# A three-helix minibinder against a stress-response A/B barrel protein

The starting design is a 78-residue minibinder whose second helix, third helix and connecting loop lie against the target, a stress-response A/B barrel domain-containing protein from Pseudonocardiaceae. All structures and changes in binding described here are computed, not measured.

Target sequence: MATYVQIFLRPLQARSVQSVVDEVGRAVGTQLLGDPAHLENSYVGVRDGTSVELFVDHGYEDDDDMPFSSHPYMLRFRTLKRDVADARAYMERTYAALKNTGNYSMFSTYDLQDLLHADTVAT

Starting binder: SEDEEAIREFMELTGLTEDELYEFMDFVLKFINQERENRRAGDKRPMSEDDVDPDEEVSEEEFMAYLRVLLAILKLNQ

This is the structural model for those sequences.
């Protein structure tokens, strides 16, 4: 059984990467630090037993009804103890917070395979 | 050693057992490594956890580098 859930974002207006990272960090409730050792385009945070990774340009192509390529920011949630229900609960709270900003076209997924929520805005 | 101390501190801050810590770190790094390999090969398909090779090895250096980043974040959150 897969243990990751994700949120995909496209800013509706031009914004700096750091501005998005800062807003996402507030929504998840932990500071996101750049990971210069592994991924140039990634930031990581850990809070309440949950690992959160933000990728600026994940590079995935579209699949079915999931428009990955037009939503370059990927926020990925996994609990340290691999409890997907807890990871999903954390993702759901974060999703609501980001949706309430009104700043993003967005959707969420399970294991990058199944669409969970969609609040996408046509390009 | 400094590595053993970092592992112990991570376990104290998270409440993980040693087995849980190694399982978490091992999986995460294998997943990331598989994503990189796919990207280098031009494979842009969204990757399921089922695509991860469970027998791929993660070096101690990779393990400790990633663990220390997470540990720094945990300390900032205290």
């Amino acid at each position: 059984m897969a243990t990751y859930v994700q949120i995909f974002l496209r800013p509706l207006q031009a914004r700096s990467v750091q501005s998005v990272v800062d807003e996402v960090g507030r929504a998840v409730g932990t500071q996101l630090l750049g990971d210069p050792a592994h991924l140039e385009n990634s930031y990581v945070g850990v809070r309440d037993g949950t690992s959160v990774e933000l990728f600026v340009d994940h590079g995935y192509e579209d699949d079915d009804d999931m428009p990955f390529s037009s939503h370059p920011y990927m926020l990925r949630f996994r609990t340290l103890k691999r409890d997907v229900a807890d990871a999903r609960a954390y993702m759901e709270r974060t999703y609501a917070a980001l949706k309430n900003t009104g700043n993003y076209s967005m959707f969420s997924t399970y294991d990058l395979q199944d669409l969970l929520h969609a609040d996408t805005v046509a390009t | 050693s400094e590595d053993e101390e970092a592992i112990r501190e991570f376990m104290e801050l998270t409440g993980l057992t040693e087995d849980e810590l190694y399982e978490f770190m091992d999986f995460v790094l294998k997943f990331i490594n598989q994503e990189r390999e796919n990207r280098r090969a031009g494979d842009k398909r969204p990757m399921s956890e089922d695509d991860v090779d469970p027998d791929e090895e993660v070096s101690e250096e990779e393990f400790m580098a990633y663990l220390r980043v997470l540990l720094a974040i945990l300390k900032l959150n205290q």

Residues belong to the binder unless labelled as the target's. On helix 2, Phe24, Phe27 and Phe31 cover a surface that includes target Tyr4, Arg76, Arg78 and Leu80. In the loop, Pro46 rests against target Tyr60 and Phe68, while Glu49 reaches the target's N-terminus. Helix 3 gathers around target Val46.

Each trial modifies the parent, the best design so far.

## Trial 1: phenylalanine in place of Val28, aspartate in place of Glu35

Swapping in this pair is predicted to weaken binding. Position 28 trades contact with target Arg78 for target Glu53. The shorter Asp35 still hydrogen-bonds to target Tyr60 but loses the salt bridge to target Arg76, a plausible cost.

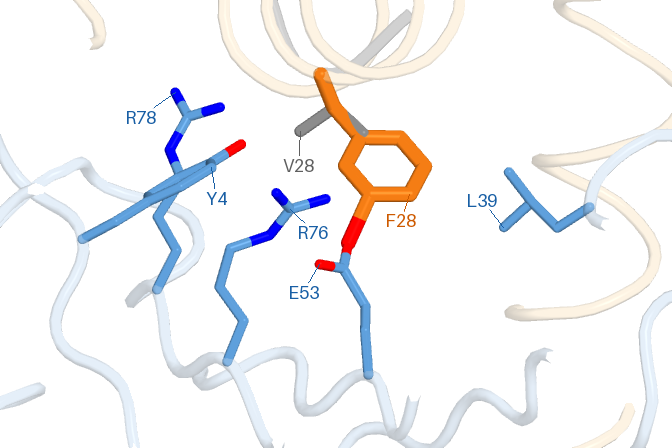
Phenylalanine in place of Val28 near target Glu53 and Arg78, with the old side chain gray, the new one orange and target residues blue. Only one of the repeated predictions is pictured each time, with dashes for its possible hydrogen bonds; the discussion ignores those that don't recur across predictions.

## Trial 2: leucine in place of Phe31, proline in place of Arg36, glutamine in place of Arg45, arginine in place of Asn77

When these changes are applied, contact with the target should weaken sharply. The variant cannot be placed reliably, so its contacts are unknown. Proline may disrupt helix 2, since it lacks the backbone NH that helices use for hydrogen bonding.

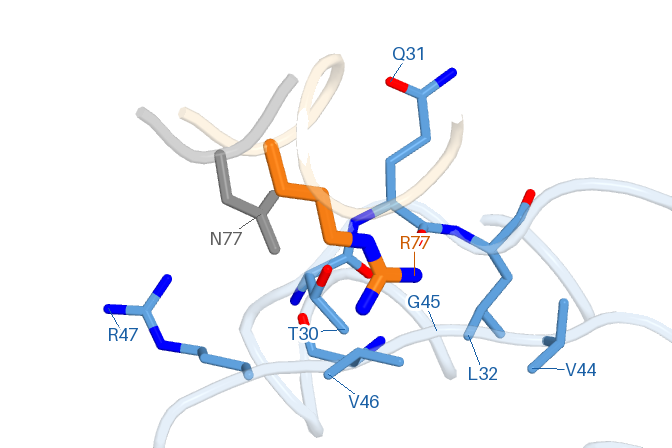
Arginine in place of Asn77, laid onto the earlier design's pose, near target Thr30 and Val46.

## Trial 3: asparagine in place of Ile32, glutamine in place of Asn77

In terms of binding, this pair presumably makes the design superior to the parent. Ile32 only grazes target Glu53 and Arg76, whereas Asn32 hydrogen-bonds to target Glu53 and Arg78. An amide both donates and accepts hydrogen bonds, which may suit this mix of charges. Gln77 preserves the bonds to target Thr30 and the target Val46 backbone. Both changes carry forward.

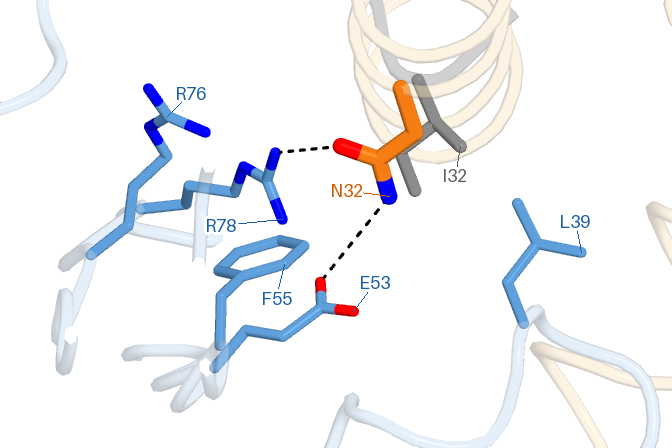
Asparagine in place of Ile32 near target Glu53, Arg76 and Arg78.

## Trial 4: leucine in place of Gly15, aspartate in place of Glu20, tryptophan in place of Phe27, tyrosine in place of Arg39

Swapping these in is expected to leave a weaker binder. Trp27 extends its reach to target Thr3 and Arg78, but Asp20 falls short of target Lys81, and Tyr39 gives up a hydrogen bond to the target His58 backbone.

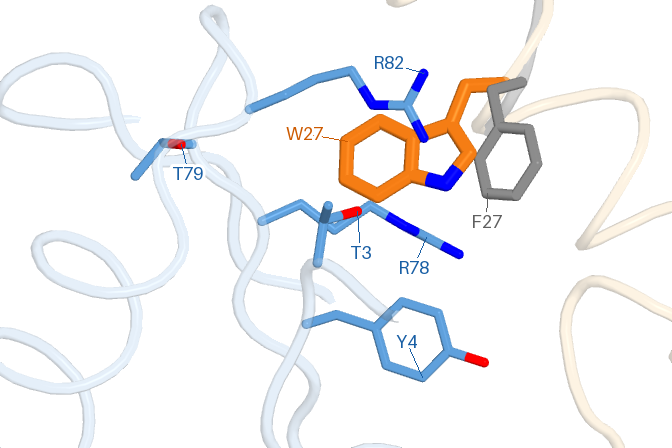
Tryptophan in place of Phe27 near target Thr3, Tyr4, Arg78 and Arg82.

## Trial 5: threonine in place of Asn32, glycine in place of Lys44

With this pair, predicted binding weakens. Thr32 forfeits the hydrogen bonds to target Glu53 and Arg78. Gly44 keeps its backbone bond to target Glu61 but has no side chain to lay against it.

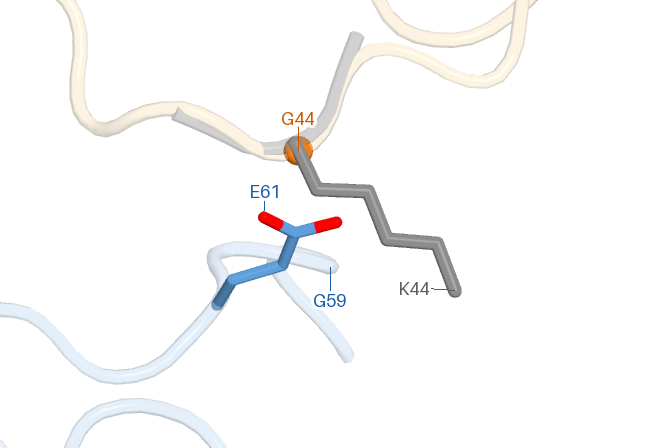
Glycine in place of Lys44 near target Gly59 and Glu61.

## Trial 6: glutamine in place of Arg8, arginine in place of Phe31, asparagine in place of Glu35, threonine in place of Ile73

As a binder, this variant is predicted to surpass the parent. Thr73 still nestles against target Leu33 and Gly45 and adds a hydrogen bond to the target Val46 backbone, so a small hydroxyl side chain may suit this strand. Glu23 also gains a salt bridge to target Arg78.

The other changes offer no obvious benefit. Gln8 lies off the interface, Arg31 brings like charge near target Arg76, and Asn35 loses the bonds to target Tyr60 and Arg76. All four carry forward.

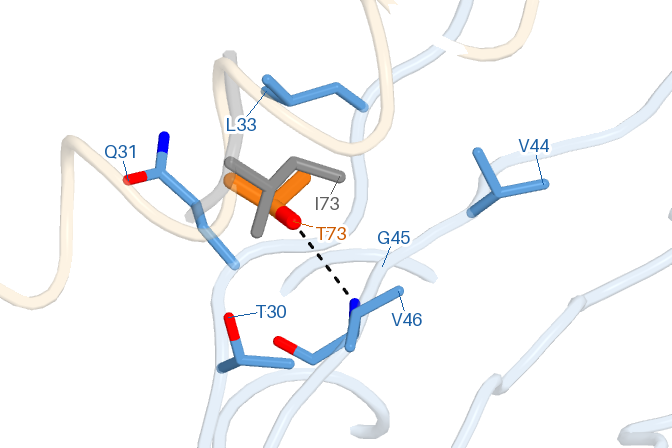
Threonine in place of Ile73 near target Leu33, Gly45 and Val46.

## Trial 7: proline in place of Asn32, alanine in place of Asp50, valine in place of Thr73, asparagine in place of Gln77

Swapping in this set should leave a much weaker binder. Valine resembles threonine in shape but cannot hydrogen-bond to the target Val46 backbone. Pro32 loses the bonds to target Glu53 and Arg76 and may distort its helix, while Ala50 lets go of target Thr3.

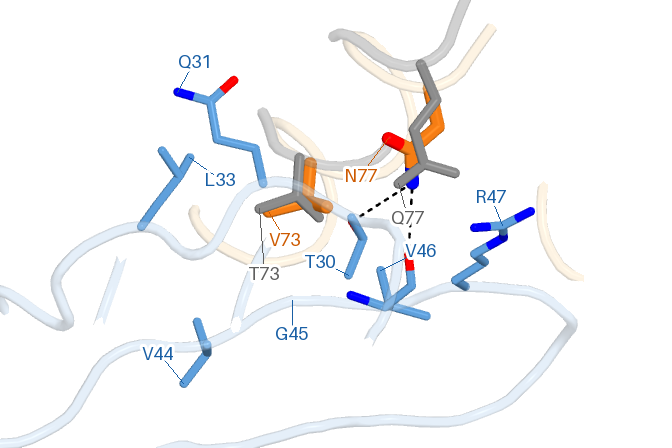
Valine in place of Thr73 and asparagine in place of Gln77 near target Thr30 and Val46.

## Trial 8: lysine in place of Glu49, valine in place of Leu70

When these are applied, the modelled interaction weakens. In the parent, Glu49 forms a salt bridge with target Arg76 and a hydrogen bond with target Gln6. Lys49 loses both and turns toward target Met1, perhaps repelled by the arginine. Val70 retains only target Val46 as a partner.

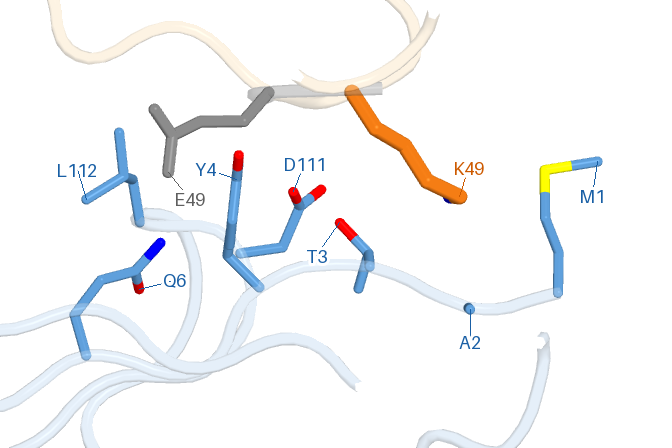
Lysine in place of Glu49 near target Met1, Gln6 and Asp111.

## Trial 9: valine in place of Phe27, asparagine in place of Arg40, methionine in place of Pro46, methionine in place of Tyr66

For binding, these changes presumably make the design far inferior to the parent. Pro46 fits among target Tyr60, Asp63, Phe68 and Leu112, a site that flexible Met46 merely brushes. Val27 covers less surface, Asn40 drops a salt bridge to target Glu40, and Met66 lacks the hydroxyl that bonds to target Glu53.

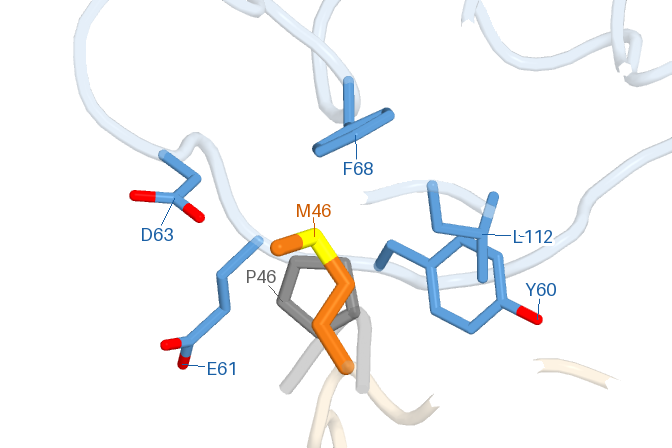
Methionine in place of Pro46 near target Tyr60, Phe68 and Leu112.

## Trial 10: aspartate in place of Glu23, lysine in place of Arg39, lysine in place of Ala65, aspartate in place of Leu74

Swapping these in gives a far weaker predicted binder. Asp74 abandons target Val46, whose nonpolar side chain is probably a poor neighbour for a charge. Asp23 loses its salt bridge to target Arg78, Lys39 leaves target Glu40 for the target Asp57 backbone, and Lys65 moves off target His38.

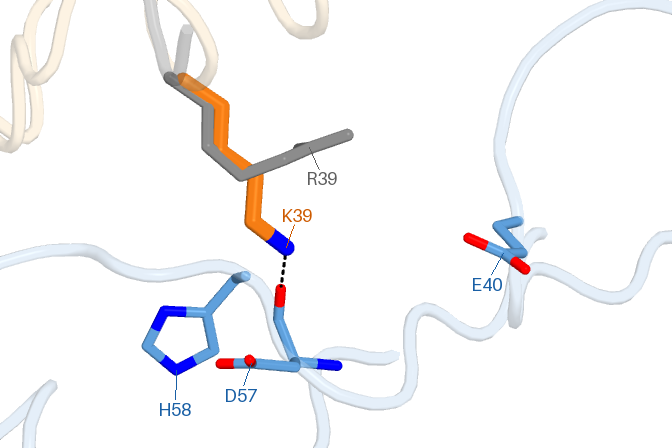
Lysine in place of Arg39 near target Glu40 and Asp57.

## Trial 11: aspartate in place of Gly15, aspartate in place of Pro46, tyrosine in place of Glu49, asparagine in place of Gln77

With these applied, binding should fall steeply. The binder shifts on the target. Asp46 pairs with target Arg76 instead of filling the proline's site, and Tyr49 keeps none of the glutamate's bonds. Losing both loop anchors may explain the movement.

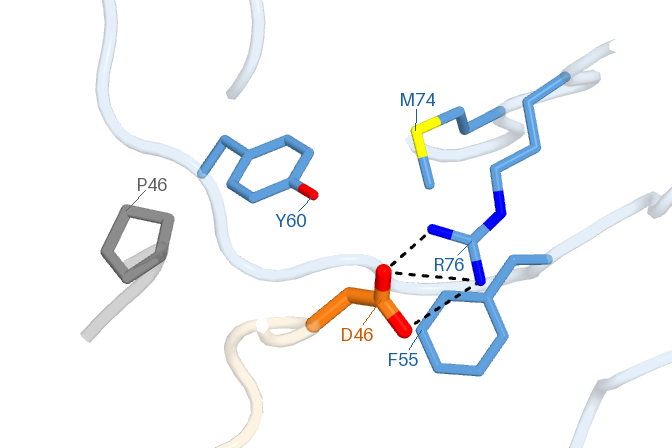
Aspartate in place of Pro46 near target Tyr60 and Arg76, with the old binder laid onto the new pose.

## Trial 12: asparagine in place of Val28, valine in place of Pro46, lysine in place of Ala72, methionine in place of Leu74

In predicted binding, this variant falls far below the parent. The pose moves again. Val46 settles against target Phe55, His58 and Met74, while Phe27 leaves target Thr3 and Tyr4. The loop's new contacts apparently cannot make up for the original arrangement.

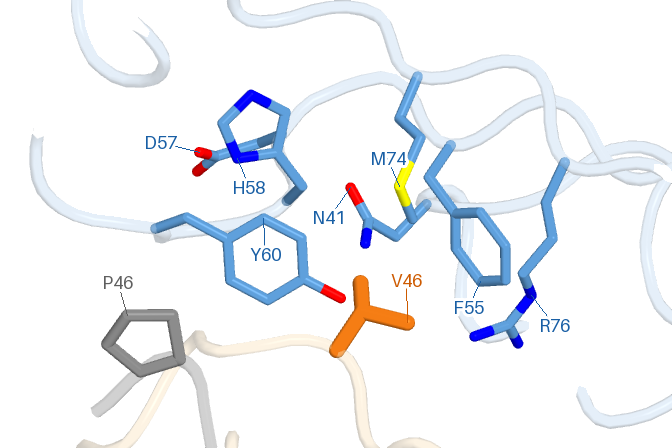
Valine in place of Pro46 near target Phe55, His58 and Met74, with the old binder laid onto the new pose.

## Trial 13: aspartate in place of Glu23, arginine in place of Ser48, threonine in place of Leu70, asparagine in place of Gln77

Swapping in this group should weaken the binder. Asp23 keeps its salt bridges, and Arg48 gains one with target Asp63. The cost may lie on helix 3, where Thr70 leaves target Gly45 and Asn77 loses target Arg47 and the target Val46 backbone.

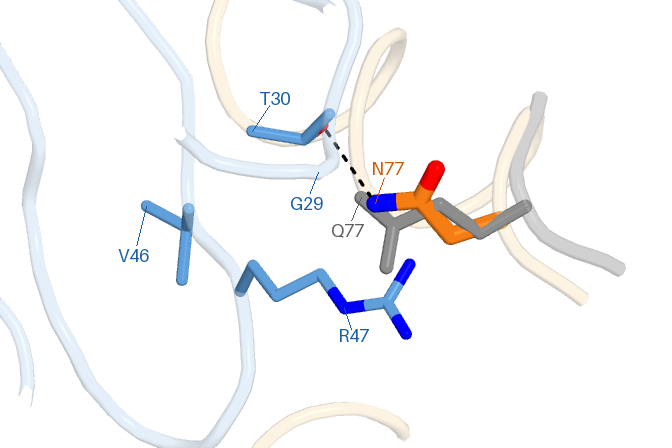
Asparagine in place of Gln77 near target Thr30, Val46 and Arg47.

## Trial 14: valine in place of Leu70, methionine in place of Leu76

When this pair is applied, predicted binding stays about the same, and the parent is retained. Both side chains remain nonpolar and keep their partners: target residues 44 to 46 for Val70, and target Gln31 and Leu33 for Met76. Since Val70 is tolerated here, Lys49 is the likelier cause of the decline in trial 8.

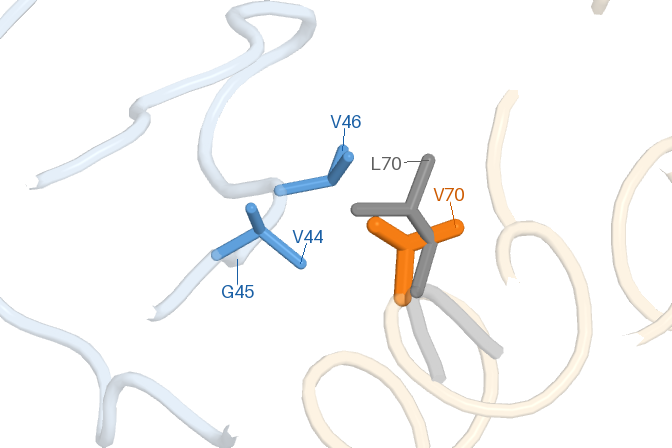
Valine in place of Leu70 near target Val44, Gly45 and Val46.

## Trial 15: alanine in place of Thr14, tyrosine in place of Phe27, isoleucine in place of Glu49, histidine in place of Glu61

As a binder, this design is presumably far inferior to the parent. Ile49 still touches target Tyr4, but hydrocarbon cannot replace the bonds to target Gln6 and Arg76. Ala14 withdraws from target Leu80, and Tyr27 from target Thr3 and Arg82. A new hydrogen bond between His61 and target His38 seems insufficient compensation.

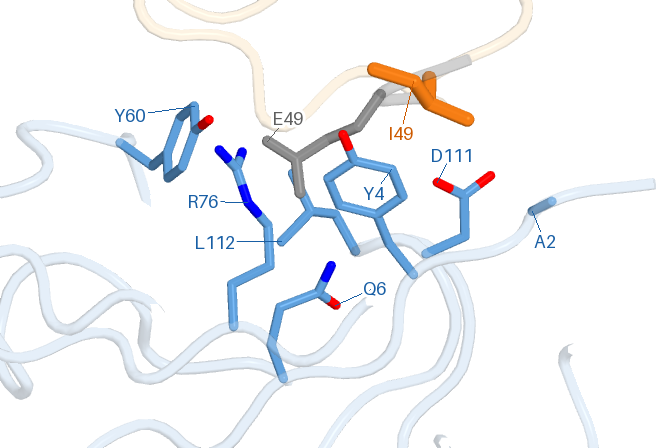
Isoleucine in place of Glu49 near target Tyr4, Gln6 and Arg76.

## Trial 16: tyrosine in place of Arg31, alanine in place of Asn32, glutamate in place of Arg36, glutamate in place of Arg40

Swapping these in lowers predicted binding. Tyr31 restores aromatic contact with target Tyr4 and Arg76, but Ala32 sheds the amide's hydrogen bonds. Reversing the charges at 36 and 40 breaks their salt bridges to target Glu40.

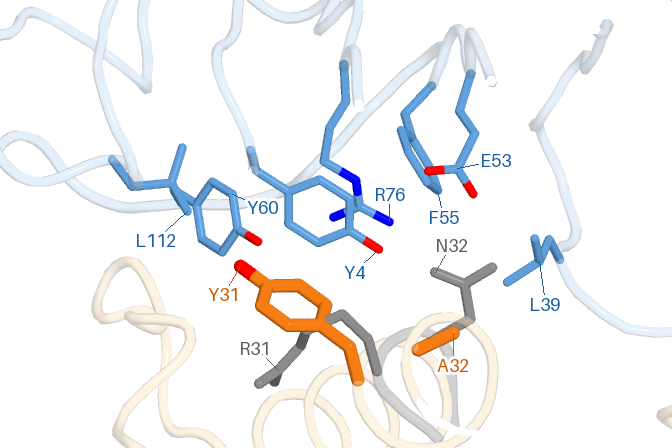
Tyrosine in place of Arg31 and alanine in place of Asn32 near target Tyr4, Glu53 and Arg76.

## Trial 17: aspartate in place of Glu23, tyrosine in place of Arg40, methionine in place of Ala72, leucine in place of Gln77

With these changes, contact with the target should weaken. Met72 gains a nonpolar neighbour in target Leu33, but Leu77 cannot hydrogen-bond to target Thr30 or Val46 as glutamine does. Asp23 and Tyr40 lose salt bridges to target Arg78 and Glu40, respectively.

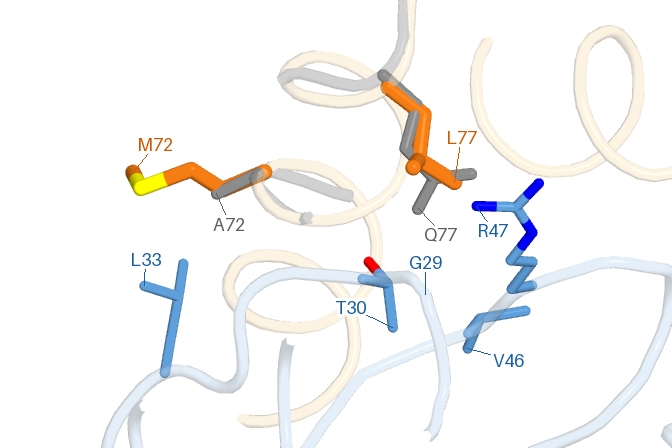
Leucine in place of Gln77 and methionine in place of Ala72 near target Thr30, Leu33 and Val46.

## Trial 18: arginine in place of Lys44, arginine in place of Ser48, asparagine in place of Thr73, asparagine in place of Gln77

In terms of binding, this set is expected to trail the parent. Arg44, Arg48 and Asn73 all add polar bonds. However, Asn77 holds only target Thr30, Pro46 loses its backbone bond to target Gln113, and Glu49 loses target Gln6. New bonds may not help when established ones are displaced.

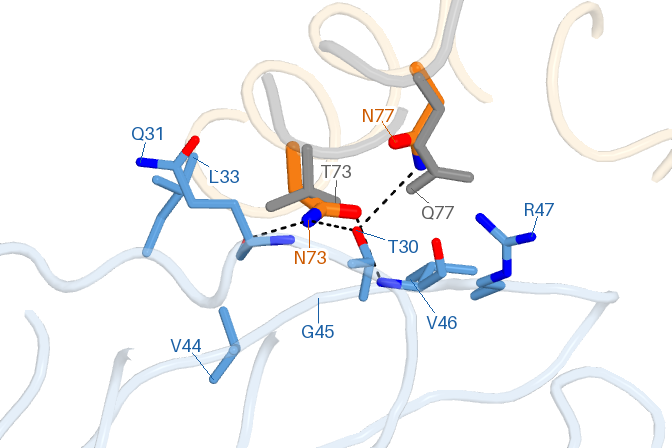
Asparagine in place of both Thr73 and Gln77 near target Thr30, Gln31 and Val46.

## What this target wants from a binder

The best design comes from trial 6. It carries Gln8, Arg31, Asn32, Asn35, Thr73 and Gln77, has a confidently modelled interface, and is predicted to bind far better than the start.

Final binder: SEDEEAIQEFMELTGLTEDELYEFMDFVLKRNNQNRENRRAGDKRPMSEDDVDPDEEVSEEEFMAYLRVLLATLKLQQ

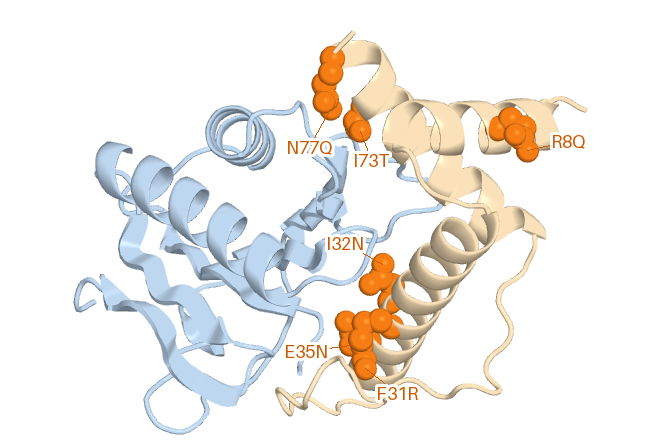
The whole final complex, with the target pale blue, the binder pale orange and side chains that differ from the start as orange spheres.

Because changes always come in groups, preferences at single positions are inferences. On helix 2, the predictions favor phenylalanines at 24 and 27, glutamate at 23 for target Arg78 and Arg82, an amide at 32 for target Glu53 and Arg76, and arginines at 36, 39 and 40 for target Glu40.

In the loop, they favor compact, rigid proline at 46 beside target Tyr60 and Phe68, and glutamate at 49 for target Gln6 and Arg76. On helix 3, they favor tyrosine at 66 and nonpolar side chains at 70, 74 and 76, with threonine at 73 and glutamine at 77 bonding to the target Val46 backbone.

The predictions argue against replacing Pro46 or Glu49, putting proline in helix 2, placing a charge at 74, making the residues facing target Glu40 acidic, and trading established hydrogen bonds for extra nonpolar contact.